Biochemist: The target is a transcriptional regulator, or possibly one domain of it: MKELTKAEEQIMQVLWELKQAFVKDVIEQLPDPKPATTTVSTIIRILEGKGFVNHEAFGTTHRYFPIINIDDYKGFAAGKLLNNYFGNSVEKMFSFFLKQEKVDLKEADEILKLIENLKKDQK

The starting minibinder is: MSFVFRDLREIFRRFVRALVRIVGAKGRLSGAEQLRLGRIAFEELVREVREYLPDVSEEEVLDAAIELVRAHARRKAQ

Predicted starting complex, target first:
Amino acid sequence: MKELTKAEEQIMQVLWELKQAFVKDVIEQLPDPKPATTTVSTIIRILEGKGFVNHEAFGTTHRYFPIINIDDYKGFAAGKLLNNYFGNSVEKMFSFFLKQEKVDLKEADEILKLIENLKKDQK
Amino acid sequence: MSFVFRDLREIFRRFVRALVRIVGAKGRLSGAEQLRLGRIAFEELVREVREYLPDVSEEEVLDAAIELVRAHARRKAQ
């Protein structure tokens, strides 16, 4: 499975939601300002080349549909993130998220006690 | 940034915020009630993380949460 750019992911999210769509339908679901039709068509052709999308002919137009489901992509993308940047460590990934967020842990000792009790309460 | 990265980040943030609310309510909630609410929040965290990482263990998620809070607490103390 090939990696997607942010723009390619955005269009795939629309296709996964719509299940099948003409380019016009995809454009309608994108946030304003809407991209040009040719921009969206070009990205969909790239997605076809990457094996994410196929089409069905309807006269002179095409109706597009995903051939890779969103759950398989989520697993692939999360696995690449973990492997490439965090050494397959969920702990390192979680720690990185905190460094980029200003989370105020006002009662850190009480939170630690609660989490440790959750761990003890497991089988 | 990828929506997968953003989703995972937001999932962890929601869990931490839920725990902050639970411990902040200690004057109104018993320890048993706090544990019950913490269990609910943790089960939701595991369910959401497993949408992306289906093989993650509950122990891995709990250990990550402990280290996150410890690291954050040390930075606040400095």

Structural biologist: All the structures and outcomes here are computed predictions, with no experiment to confirm them.

Biochemist: The first round is F3L, in the binder's first helix. What happens?

Structural biologist: F3 lies against the target's E9, Q13, W16, Y73 and K74. With leucine, the modelled interaction gets weaker. L3 keeps only the Q13 contact and a backbone hydrogen bond to E9, probably because it cannot span this patch as the ring does.

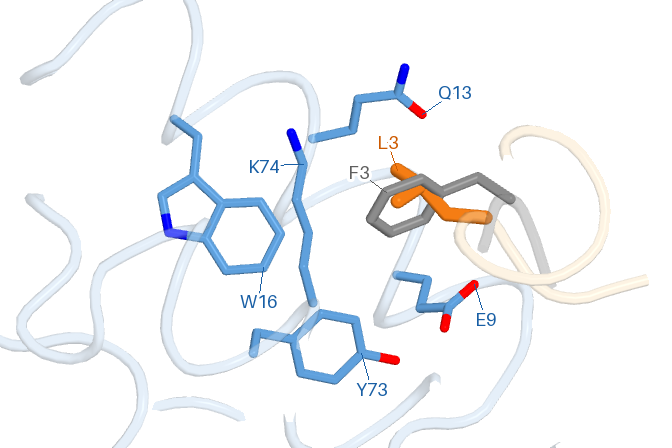
F3L is shown with the old side chain in gray, the new one in orange, and target residues E9, Q13, W16, Y73 and K74 in blue. These views use one predicted model apiece and draw its polar contacts as dashes; the discussion ignores those that don't recur across predictions.

Biochemist: And R6L, in the same helix?

Structural biologist: R6 only grazes target Q13, and the modelled interaction stays about the same. Leucine finds no steady partner, so R6 remains.

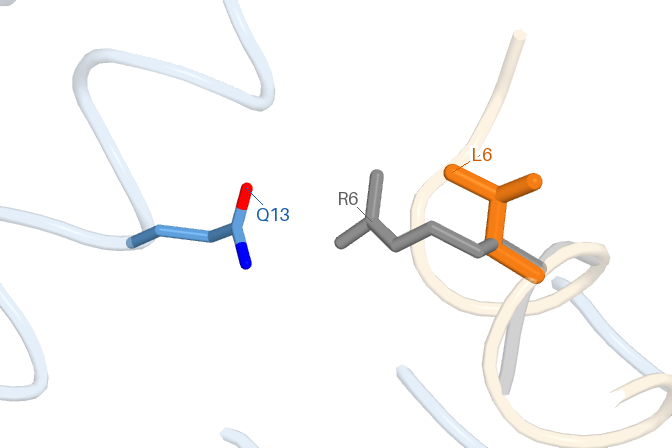
R6L is shown beside target Q13.

Biochemist: What about A73L, in the third helix?

Structural biologist: A73 just brushes target A108. The substitution leaves the modelled interaction essentially unchanged and is not kept. Leucine does reach the target's L105 and A108, but extra contact evidently need not bring a gain.

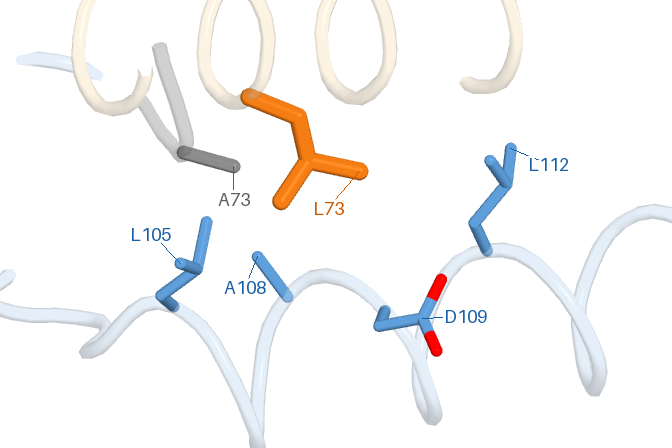
A73L is shown with target L105, A108, D109 and L112.

Biochemist: Next door, what does H72W do?

Structural biologist: H72 touches target L98, V103 and L105 and hydrogen bonds to the V103 backbone. The modelled interaction holds level, so histidine stays. Tryptophan lacks that bond but rests on V103 and A108, perhaps an even trade.

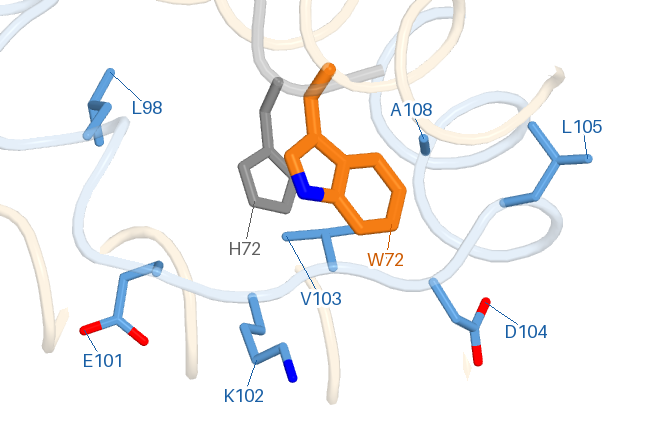
H72W is shown with target residues including L98, V103, L105 and A108.

Biochemist: How does L53E fare, in the loop after the second helix?

Structural biologist: L53 nestles against target A78 and L82. The modelled interaction gets far weaker, and the binder can no longer be placed with confidence. New contacts therefore cannot be read, though burying a charge against nonpolar residues is a plausible cause.

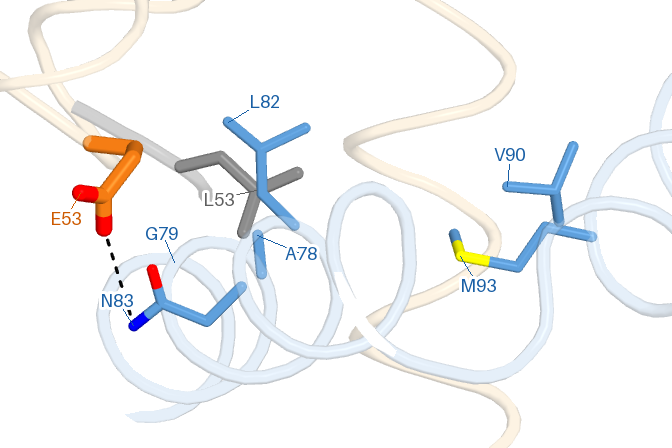
L53E is shown with target residues including A78, L82, V90 and M93.

Biochemist: And E59D, early in the third helix?

Structural biologist: E59 skims target K119 and Q122. Little changes in the modelled interaction, and E59 is retained. The shorter aspartate only grazes Q122, suggesting that neither acid contributes much.

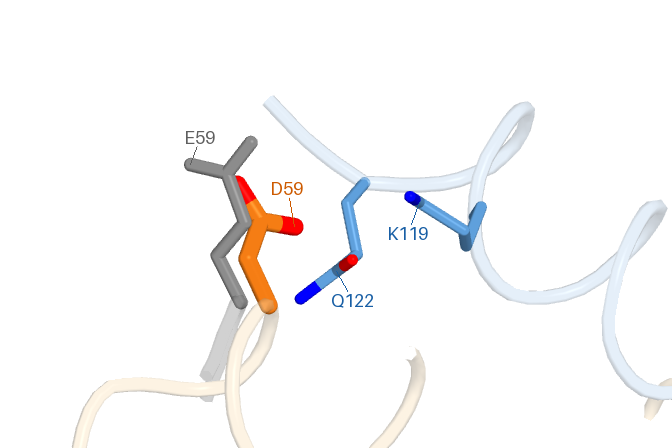
E59D is shown near target K119 and Q122.

Biochemist: Back at binder position 3, what does F3N do?

Structural biologist: The ring covers the target patch around W16 and Y73, and replacing it again makes the modelled interaction weaker. Asparagine touches only target E9, and the hydrogen bonds to E9 from binder positions 2 and 3 disappear. Both replacements point to a need for a broad aromatic surface, so F3 stays.

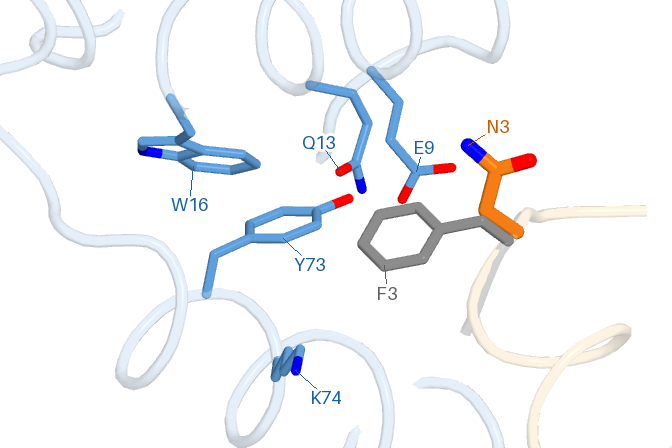
F3N is shown with target E9, Q13, W16, Y73 and K74.

Biochemist: What about R13S, further along the first helix?

Structural biologist: R13 forms a salt bridge with target E101. The modelled interaction is about as strong with serine, which is not adopted. S13 hydrogen bonds to E101, possibly making up for the lost charge pair.

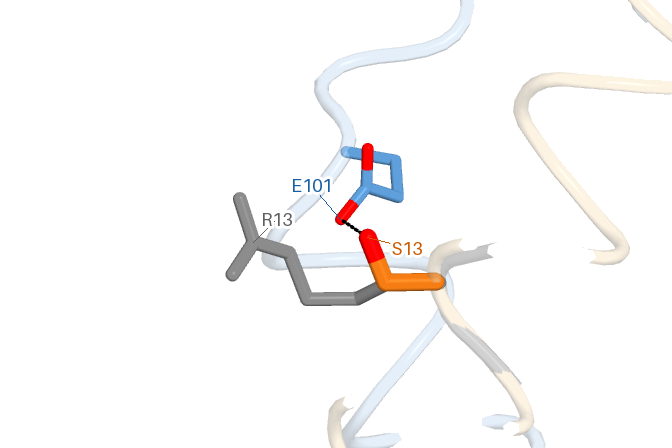
R13S is shown beside target E101.

Biochemist: How does V61I turn out, in the third helix?

Structural biologist: V61 has no steady contact with the target. The modelled interaction gets stronger, making this the best design so far. I61 lightly touches target F94, and binder I66 gains contact with target L112. The added carbon may help seat the helix, although such light contact does not fully explain the gain.

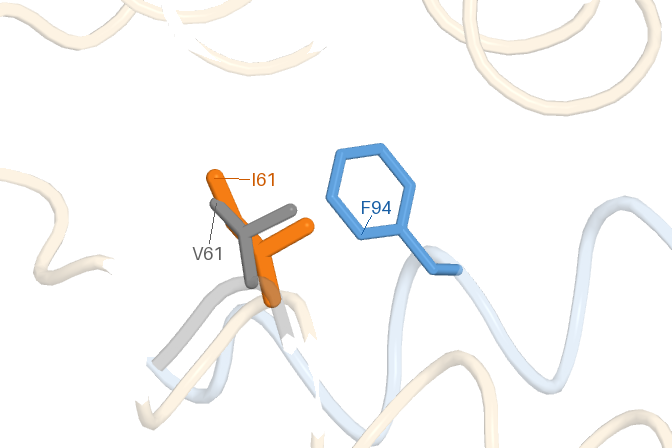
V61I is shown beside target F94.

Biochemist: With I61 in place, what does R6Y do?

Structural biologist: R6 still only brushes target Q13. Tyrosine makes the modelled interaction weaker and is dropped. It has no steady target contact, while contacts shift elsewhere, including loss of the salt bridge from binder R9 to target E101. Leucine also lacks a partner here yet is tolerated, so the cause is unclear.

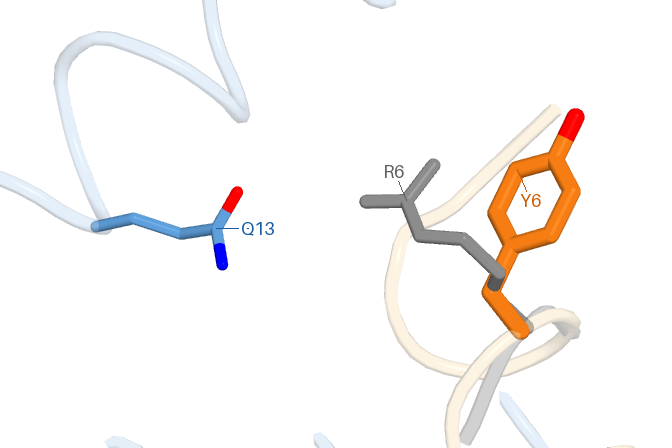
R6Y is shown near target Q13.

Biochemist: And F12V, in the first helix?

Structural biologist: In the best design so far, F12 presses against target F94 and L98. With valine the modelled interaction gets stronger, so V12 joins I61. It touches target F94 and F97, while binder I61 now settles against F94 and binder A64 against target V90. Removing a bulky ring may let the surfaces fit more closely.

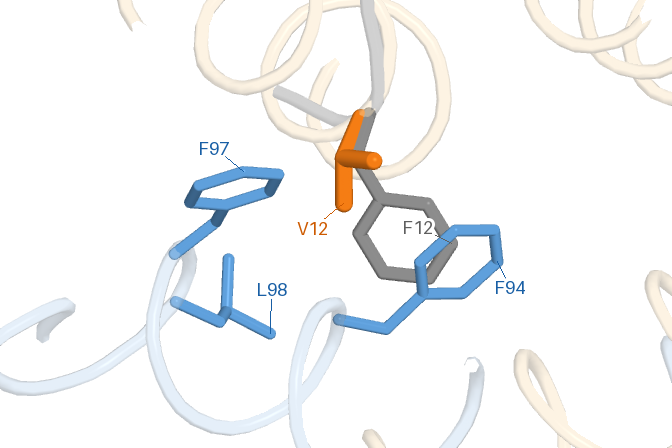
F12V is shown with target F94, F97 and L98.

Biochemist: What comes of E51Q, in the second helix?

Structural biologist: E51 forms a salt bridge with target K74 but also sits near the negative target residue D71. The modelled interaction hardly moves, so E51 stays. Glutamine has no steady target contact, and losing an attraction and a repulsion together may cancel out.

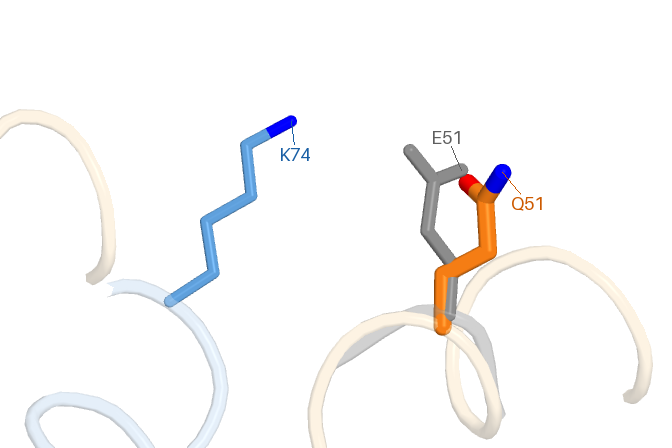
E51Q is shown beside target K74.

Biochemist: How about R9F, in the first helix?

Structural biologist: R9 leans on target F97. This round gives a weaker modelled interaction, and arginine remains. Phenylalanine also touches F97, while binder R39 loses a hydrogen bond to the backbone of target L118. A rigid ring may fit less well, but the local contacts do not show why.

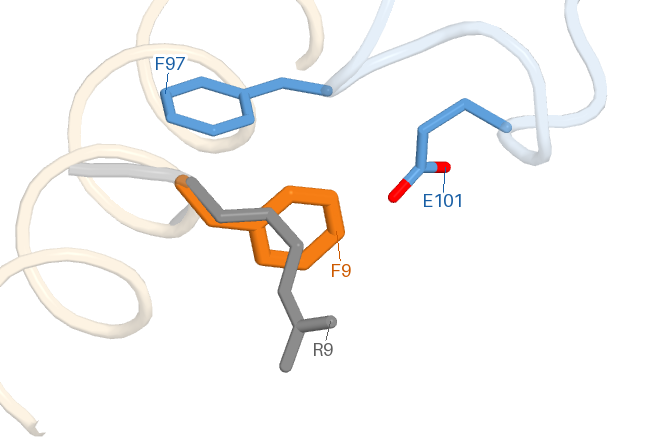
R9F is shown with target F97 and E101.

Biochemist: And L68A, in the third helix?

Structural biologist: L68 rests on target F94 and L98. The modelled interaction gets stronger, and A68 is carried forward with V12 and I61. Alanine touches target F94 and S95, and the binder's L45 and A65 now reach F94 too. As at binder position 12, less bulk seems to let neighbours close around that ring.

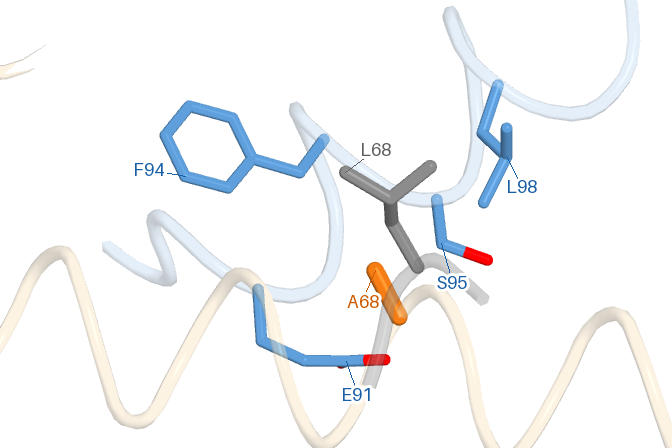
L68A is shown with target E91, F94, S95 and L98.

Biochemist: What does K76L do, near the binder's C-terminus?

Structural biologist: K76 lies against target L105. There is no real change in the modelled interaction, so lysine stays. Leucine touches target D104 and L105, perhaps doing much the same job as lysine's hydrocarbon stem.

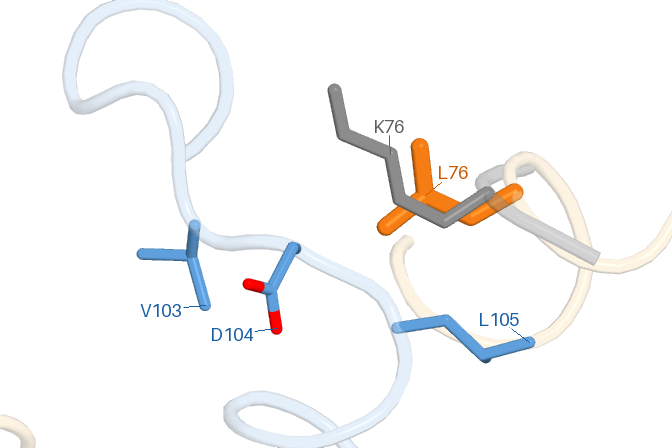
K76L is shown with target V103, D104 and L105.

Biochemist: And R9M?

Structural biologist: R9 still contacts target F97, and the modelled interaction comes out about the same, so the substitution is not kept. Methionine preserves that contact. Taken with R9F, this suggests that a flexible chain matters more here than a charge.

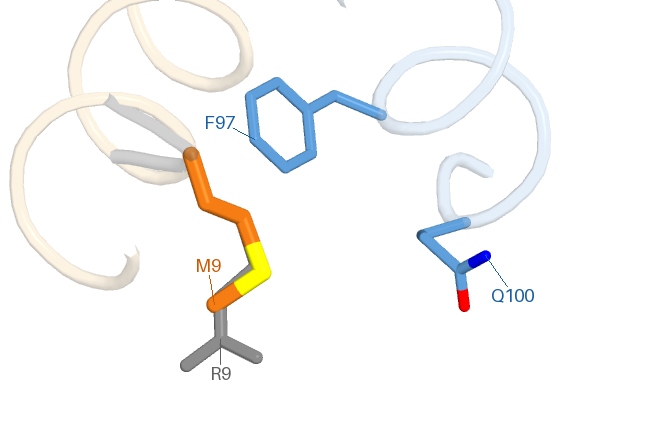
R9M is shown with target F97 and Q100.

Biochemist: What happens with F5P, in the first helix?

Structural biologist: F5 sits against target L81 and F97. The modelled interaction gets much weaker, so F5 stays. Proline has no steady target contact, and neighbouring binder residues lose or change partners. It removes the ring and cannot donate a backbone hydrogen bond, so lost packing and a distorted helix may both contribute.

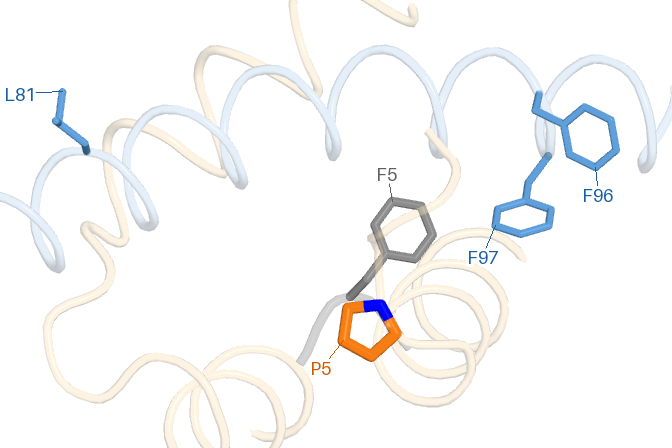
F5P is shown with target L81, F96 and F97.

Biochemist: Which design is best overall?

Structural biologist: The one carrying F12V+V61I+L68A. Its modelled interaction is far stronger than the starting design's, and its interface is predicted with confidence. Its sequence is: MSFVFRDLREIVRRFVRALVRIVGAKGRLSGAEQLRLGRIAFEELVREVREYLPDVSEEEILDAAIEAVRAHARRKAQ

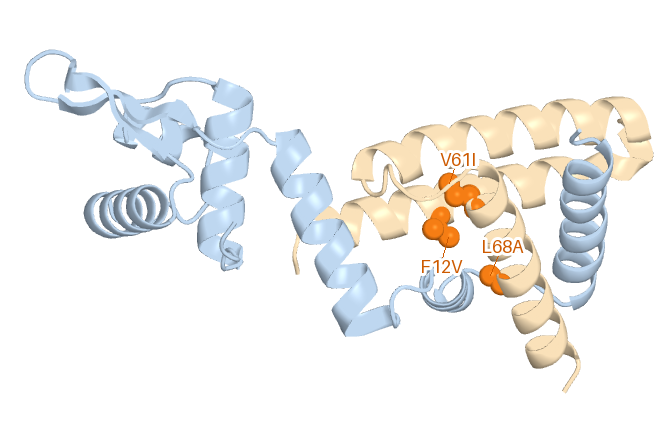
The whole final complex is shown with the target in pale blue, the binder in pale orange, and the side chains that differ from the start as orange spheres.

Biochemist: So what does this target want from a binder?

Structural biologist: The predictions favor a close nonpolar fit around target F94 and F97, with side chains sized to the space: valine at binder position 12, alanine at 68 and isoleucine at 61. They also favor keeping an aromatic ring at binder position 3 against target W16 and Y73, phenylalanine at 5 against target L81 and F97, and a nonpolar residue at 53 against target A78 and L82. Binder position 9 appears to suit a long, flexible chain.

In the final model, binder V69 also meets a nonpolar patch including target I111, L112 and I115. The binder's R39, D63 and R70 form salt bridges with the target's D121, K119 and E116, respectively, although no round tests these four positions.

The substitutions tried at binder positions 13, 51, 59, 72, 73 and 76 make little predicted difference. The predictions argue against shrinking F3, placing proline at 5 or glutamate at 53, adding aromatic rings at 6 or 9, and crowding target F94 with bulky side chains at 12 and 68.